# A nanobody against a Solirubrobacterales ester cyclase

The target was an ester cyclase from a Solirubrobacterales bacterium, possibly a single domain of the full protein.

Target sequence: MSSTINSSIDVALRTQLDYYGEGRYDLAEEVVTADYVDHEAPPGTPAGPEGANAVLRWLRGAFNDLSYQVKDAFGDGDRVAIRLITRGTHTGEFMGKPATGRSFEMEAIHLYRIENGRVAEHWAKRDDLALAHQIGLFE

Starting nanobody (VHH): DVQLQESGGGLVQAGGSLRLSCAASGSITGFNLAGWWRQAPGKEREFVARIVLGRYIYLADSVKGRFTISIDSAENTLALQMNRLKPEDTAVYYCFAQERKKYWGQGTQVTVSS

Numbering runs sequentially along each chain rather than by an antibody scheme. The site on the target combined a helical face (Ile9, Asp10, Leu13, Arg14, Leu17 and Asp18) with strand residues Ser67 to Ala73 and Arg87. The starting binder approached it through CDR2 and CDR3.

All structures and changes in binding were computed, and none was measured. Each variant was made from the running best and compared with it.

## The CDR2 loop and CDR3 position 100

Predicted binding improved after Y56F and R100D. The binder's Tyr56 had rested against target Ile9 and Leu13 and hydrogen-bonded to the Ala73 backbone, whereas Phe56 packed against all of these without the bond. Binder Arg100 had paired with target Glu105 but lay against the similarly charged Arg87. Asp100 instead formed a salt bridge with Arg87 and a hydrogen bond to Gln69.

Elsewhere, binder Asn32 gained contacts with target Gln69 and Val70, and binder Val52 shifted from Leu17 to Val70. Relief of charge repulsion may have helped, although neither edit was tested alone. Both were carried forward.

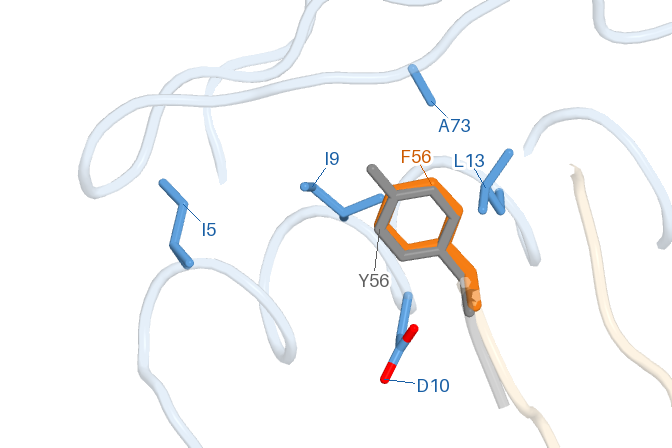
Y56F is shown with target Ile9, Leu13 and Ala73, with the old side chain gray, the new one orange and target residues blue. Each close-up shows one of several predicted models, with close polar atoms joined by dashes; the text counts only contacts that most of the models share.

L53G with D100E was predicted to be highly unfavorable for binding. The binder's Leu53 had lain along target Val70 to Ala73, while its Asp100 engaged Gln69 and Arg87. The variant could not be placed reliably, so its contacts were unknown. Glycine plausibly removed useful packing and made the loop more flexible, but the longer acid could also have contributed.

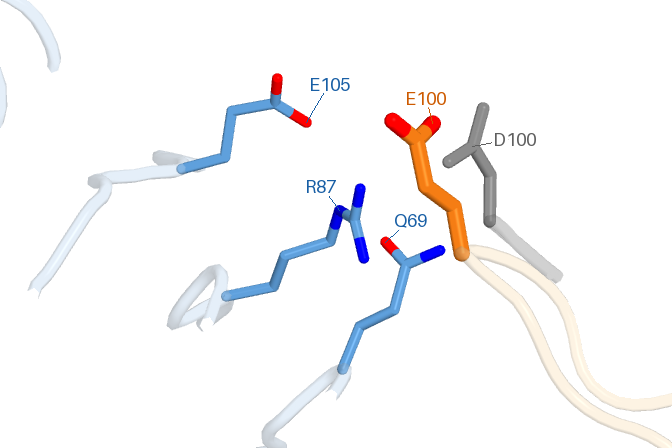
D100E is shown near target Gln69, Arg87 and Glu105, with the variant laid onto the earlier design's pose.

Engineered into the running best, R55W greatly loosened modelled binding. Binder Arg55 had only grazed target Ala73, and no dependable binding arrangement emerged with tryptophan. That faint contact did not explain the loss, though a bulky ring may have been hard to accommodate.

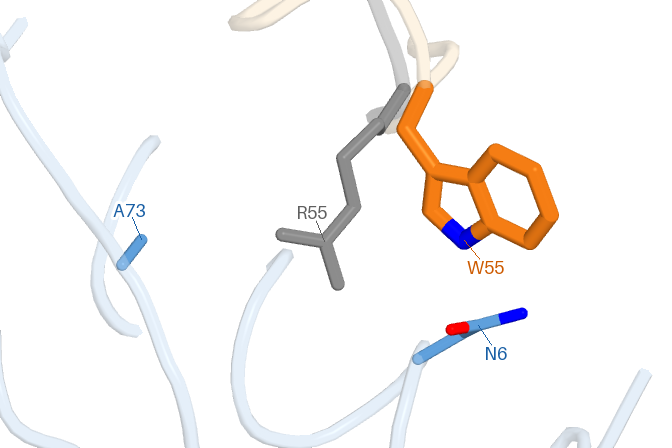
R55W is shown beside target Asn6 and Ala73.

## The charged face of the helix

In the computational screen, Y58R was predicted to strengthen binding. Binder Tyr58 had packed against target Arg14 and hydrogen-bonded to it. Arg58 kept the packing and formed a salt bridge with target Asp10, which apparently outweighed the lost hydrogen bond and the closeness of another positive charge. The edit joined the running best.

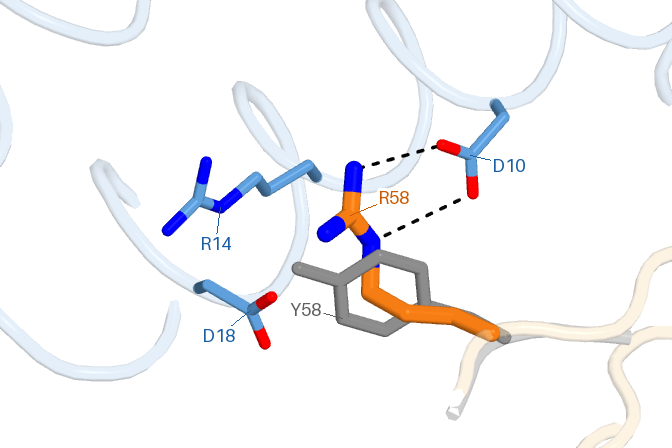
Y58R is shown with target Asp10, Arg14 and Asp18.

## The strand around target Gln69

The variant carrying E99Q and D100W was classed as affinity-reducing in the predictions. The backbone of binder Glu99 had hydrogen-bonded to target Gln69, which Gln99 merely brushed. Binder Asp100, by then only lightly touching Gln69 and Arg87, gave way to a tryptophan lying against Arg87.

The binder also gained contacts from Phe56 to target Ala73 and from Lys102 to target Glu22, while its Val52 lost Val70. The additions seemingly did not repay the losses, and neither edit was kept.

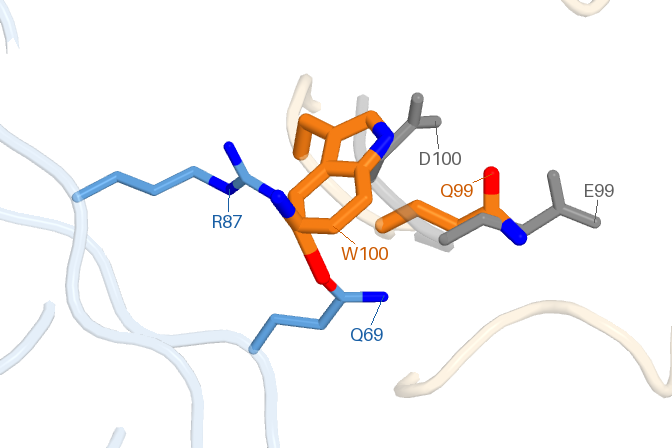
D100W and E99Q are shown with target Gln69 and Arg87.

With G30S, N32D, A34V and E99G, the modelled binder appeared to bind more tightly. Binder Asp32 kept the hydrogen bond and packing that Asn32 had made with target Gln69, and exchanged its Val70 contacts for a salt bridge with Lys71. Binder Gly99 retained the backbone hydrogen bond to Gln69, which required no side chain. Positions 30 and 34 made no lasting target contact before or after.

The binder's Phe56 also gained packing on target Ala73, its Arg58 a salt bridge with Asp18, and its Gln98 a hydrogen bond to the Tyr68 backbone. Pairing an acid with Lys71 was a plausible contributor, but the effects could not be separated. All four edits were carried forward.

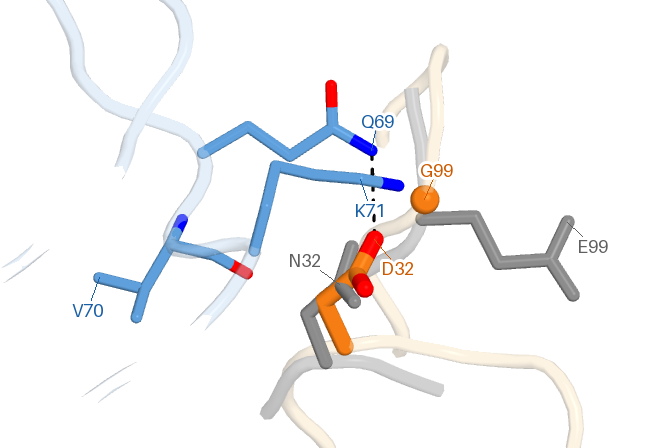
N32D and E99G are shown with target Gln69, Val70 and Lys71.

## Charges on either side of the site

Predicted binding deteriorated sharply after R58K and D100E. Binder Lys58 lost the arginine's salt bridges to target Asp10 and Asp18 and its packing on Arg14, yet stayed near Arg14's positive charge. Binder Glu100 gave up the hydrogen bond to target Gln69 and settled against Arg87, close to the negative Glu105.

A new salt bridge from binder Lys102 to target Glu22 did not rescue the variant. Both edits conserved charge, which suggested that side-chain length and shape mattered at one or both positions.

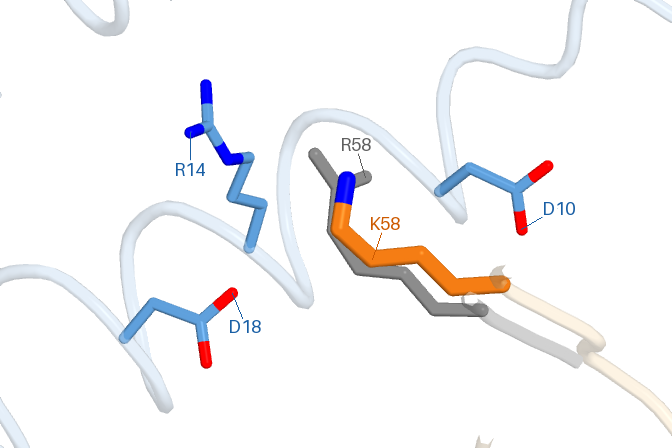
R58K is shown with target Asp10, Arg14 and Asp18.

## The nonpolar patch between helix and strand

L53F was computed to be strongly unfavorable for binding. Binder Phe53 covered the same target stretch as leucine, Val70 to Ala73, but the binder's Asp32, Val52 and Phe56 lost their packing on Gln69, Val70 and Ala73, respectively. The larger ring may have held the surrounding binder surface away from the strand.

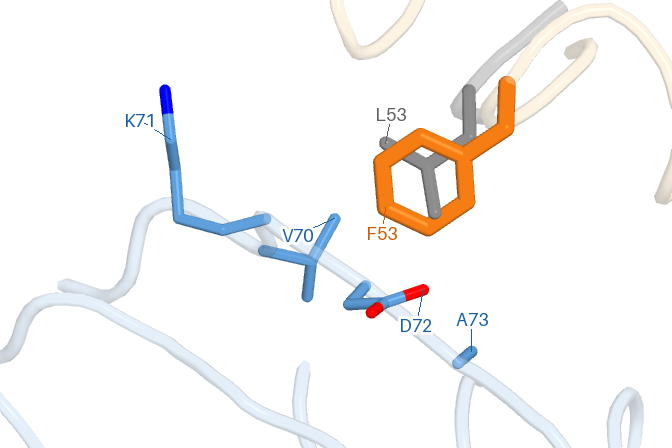
L53F is shown against target Val70, Lys71, Asp72 and Ala73.

Introduced together, F56S and D100T greatly loosened predicted binding. Where binder Phe56 had packed against target Ile9, Leu13 and Ala73, serine only skimmed Ile9, Asp10 and Leu13. Binder Thr100 lacked the aspartate's hydrogen bond to target Gln69, although binder Arg55 gained one to the Ala73 backbone. A small polar residue probably covered this hydrophobic patch poorly, but its share of the loss was uncertain.

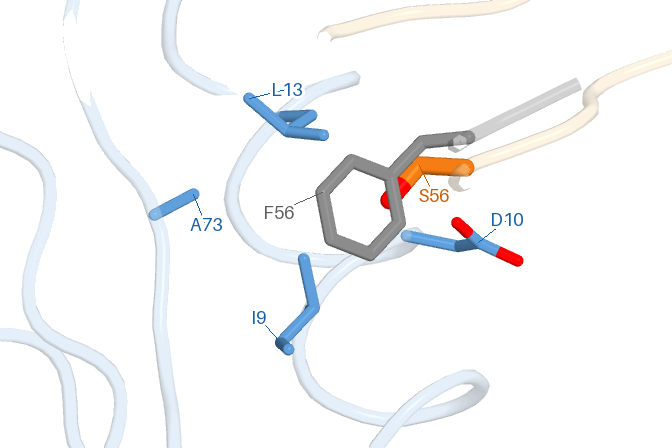
F56S is shown with target Ile9, Asp10, Leu13 and Ala73.

The combination of V52A, R55K, G99S and K102R was predicted to weaken binding severely. Binder Val52 had nestled against target Leu13 and Val70, whereas alanine scarcely reached Leu17. The binder's Lys55 lost a light contact with Ala73, and its Ser99 lost the backbone bond to Gln69. At binder position 102, arginine replaced a glancing contact with target Ser67 with a salt bridge to Glu22.

The links from binder Arg58 to target Asp10 and from binder Asp100 to target Gln69 also disappeared. Poorer packing and lost polar contacts could both have been responsible.

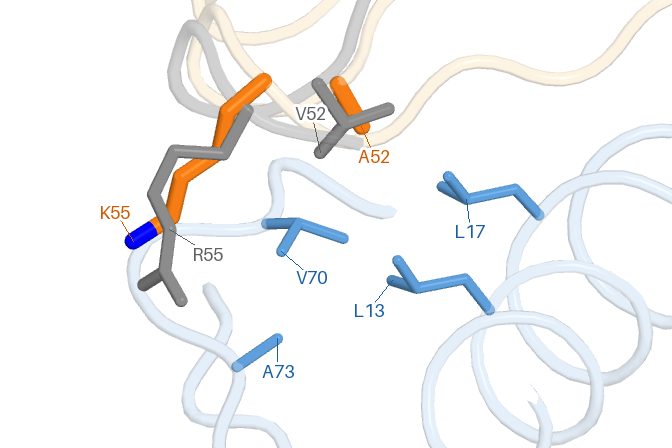
V52A and R55K are shown with target Leu13, Leu17, Val70 and Ala73.

With R55K alone, the binder appeared to bind about as tightly in the prediction. Lysine dropped the arginine's marginal contact with target Ala73, and binder Arg58 lost its salt bridge to Asp18, with little apparent cost. R55K was therefore unlikely to explain the preceding loss by itself. The running best kept Arg55.

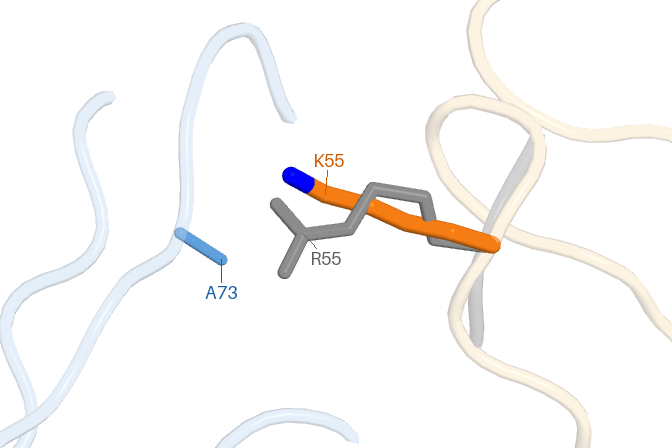
R55K is shown beside target Ala73.

## Around target Lys71 and Asp18

Computed binding deteriorated steeply after D32H and K102N. Binder His32 barely reached target Val70, abandoning the aspartate's contacts with Gln69 and its salt bridge with Lys71. Binder Asn102 lost only a faint contact with Ser67. The binder's Val52 also parted from Val70, and its Gln98 lost the bond to Tyr68. The contacts pointed toward position 32 as the likelier cause, without isolating it.

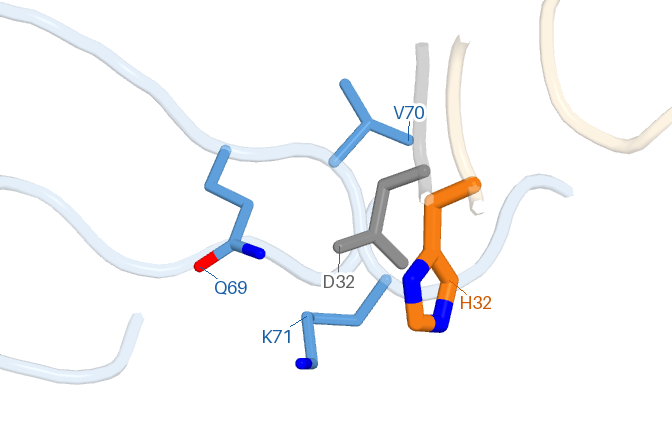
D32H is shown with target Gln69, Val70 and Lys71.

R50K was very unfavorable for predicted binding. Binder Lys50 kept the salt bridge with target Asp18 but lost the arginine's packing on Leu17, and binder Arg58 no longer paired with target Asp10. Beyond its charge, arginine seemed to supply useful reach and a broader surface.

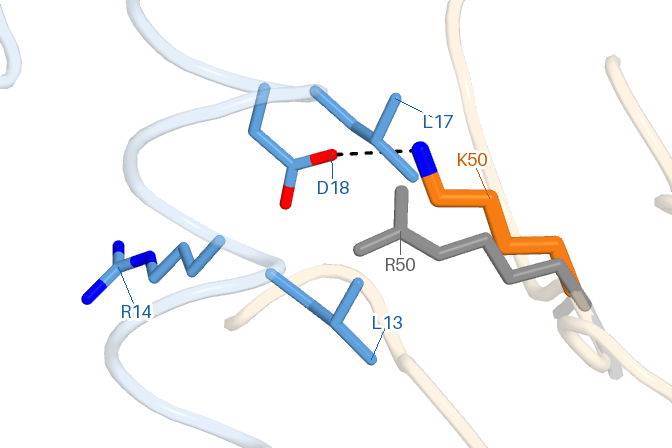
R50K is shown with target Leu13, Arg14, Leu17 and Asp18.

Built into the running best, R50V, V52T, L53P and R58S drastically loosened modelled binding. The original binder residues had supplied salt bridges to target Asp10 and Asp18 and packing across both helix and strand. No trustworthy pose was found for the variant. Removing these charges while reshaping the nonpolar residues probably left CDR2 a poor match for the site.

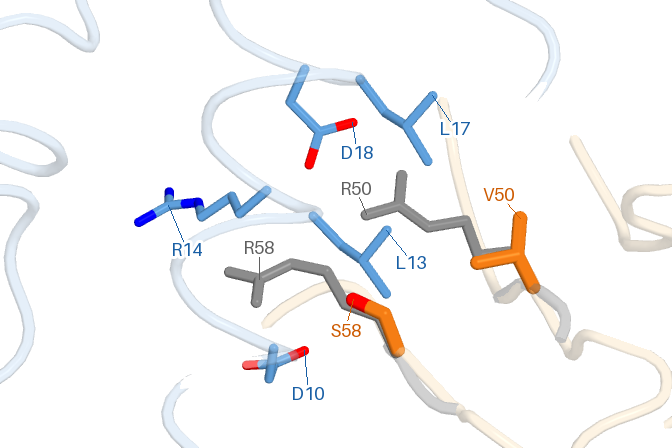
R58S and R50V are shown near target Asp10, Arg14, Leu17 and Asp18, with the variant laid onto the earlier design's pose.

## Loop positions 54 and 101

The variant carrying G54K and K101R was classed as roughly neutral for predicted affinity. Neither binder position touched the target consistently before or after, which probably explained the tolerance. The edits were not retained.

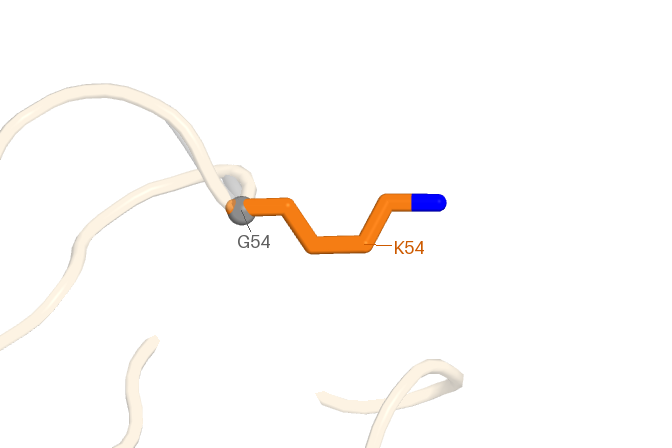
G54K is shown, with no target residue close enough to be drawn.

## The whole interface

The overall best design carried G30S, N32D, A34V, Y56F, Y58R, E99G and R100D. It was predicted to bind far better than the start, with moderate confidence in its modelled interface.

Best sequence: DVQLQESGGGLVQAGGSLRLSCAASGSITSFDLVGWWRQAPGKEREFVARIVLGRFIRLADSVKGRFTISIDSAENTLALQMNRLKPEDTAVYYCFAQGDKKYWGQGTQVTVSS

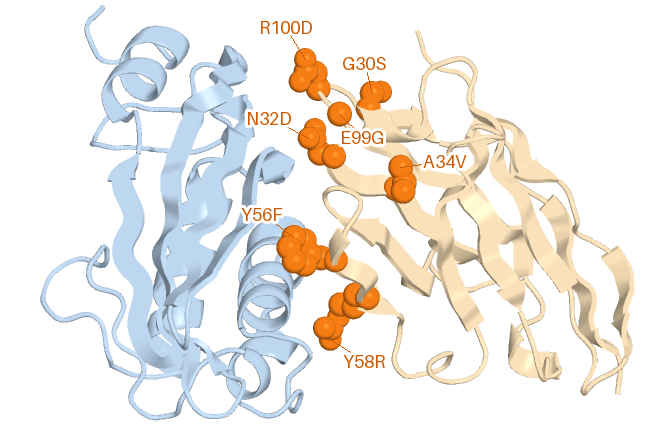
The whole final complex is shown with the target pale blue, the binder pale orange and side chains that differ from the start as orange spheres.

The predictions favored a closely fitted hydrophobic center, with binder Val52, Leu53 and Phe56 covering target Ile9, Leu13 and Val70 to Ala73. On the helix, they favored arginine at binder positions 50 and 58, facing Asp18 and Asp10. Along the strand, the preferred design placed binder Asp32 beside target Lys71 and Gln69, hydrogen-bonded Gln69 through binder Asp100 and the Gly99 backbone, and reached the Tyr68 backbone through binder Gln98.

Single edits argued against phenylalanine at binder position 53, tryptophan at 55 and lysine at 50. Combined edits argued, less specifically, against shrinking 52, 53 or 56 and against replacing Asp32, Arg58 or Asp100. Lysine at 54 or 55 and arginine at 101 were tolerated without predicted gain. At the positions carrying the interface, the predictions favored side chains that matched the target in size and shape as well as charge.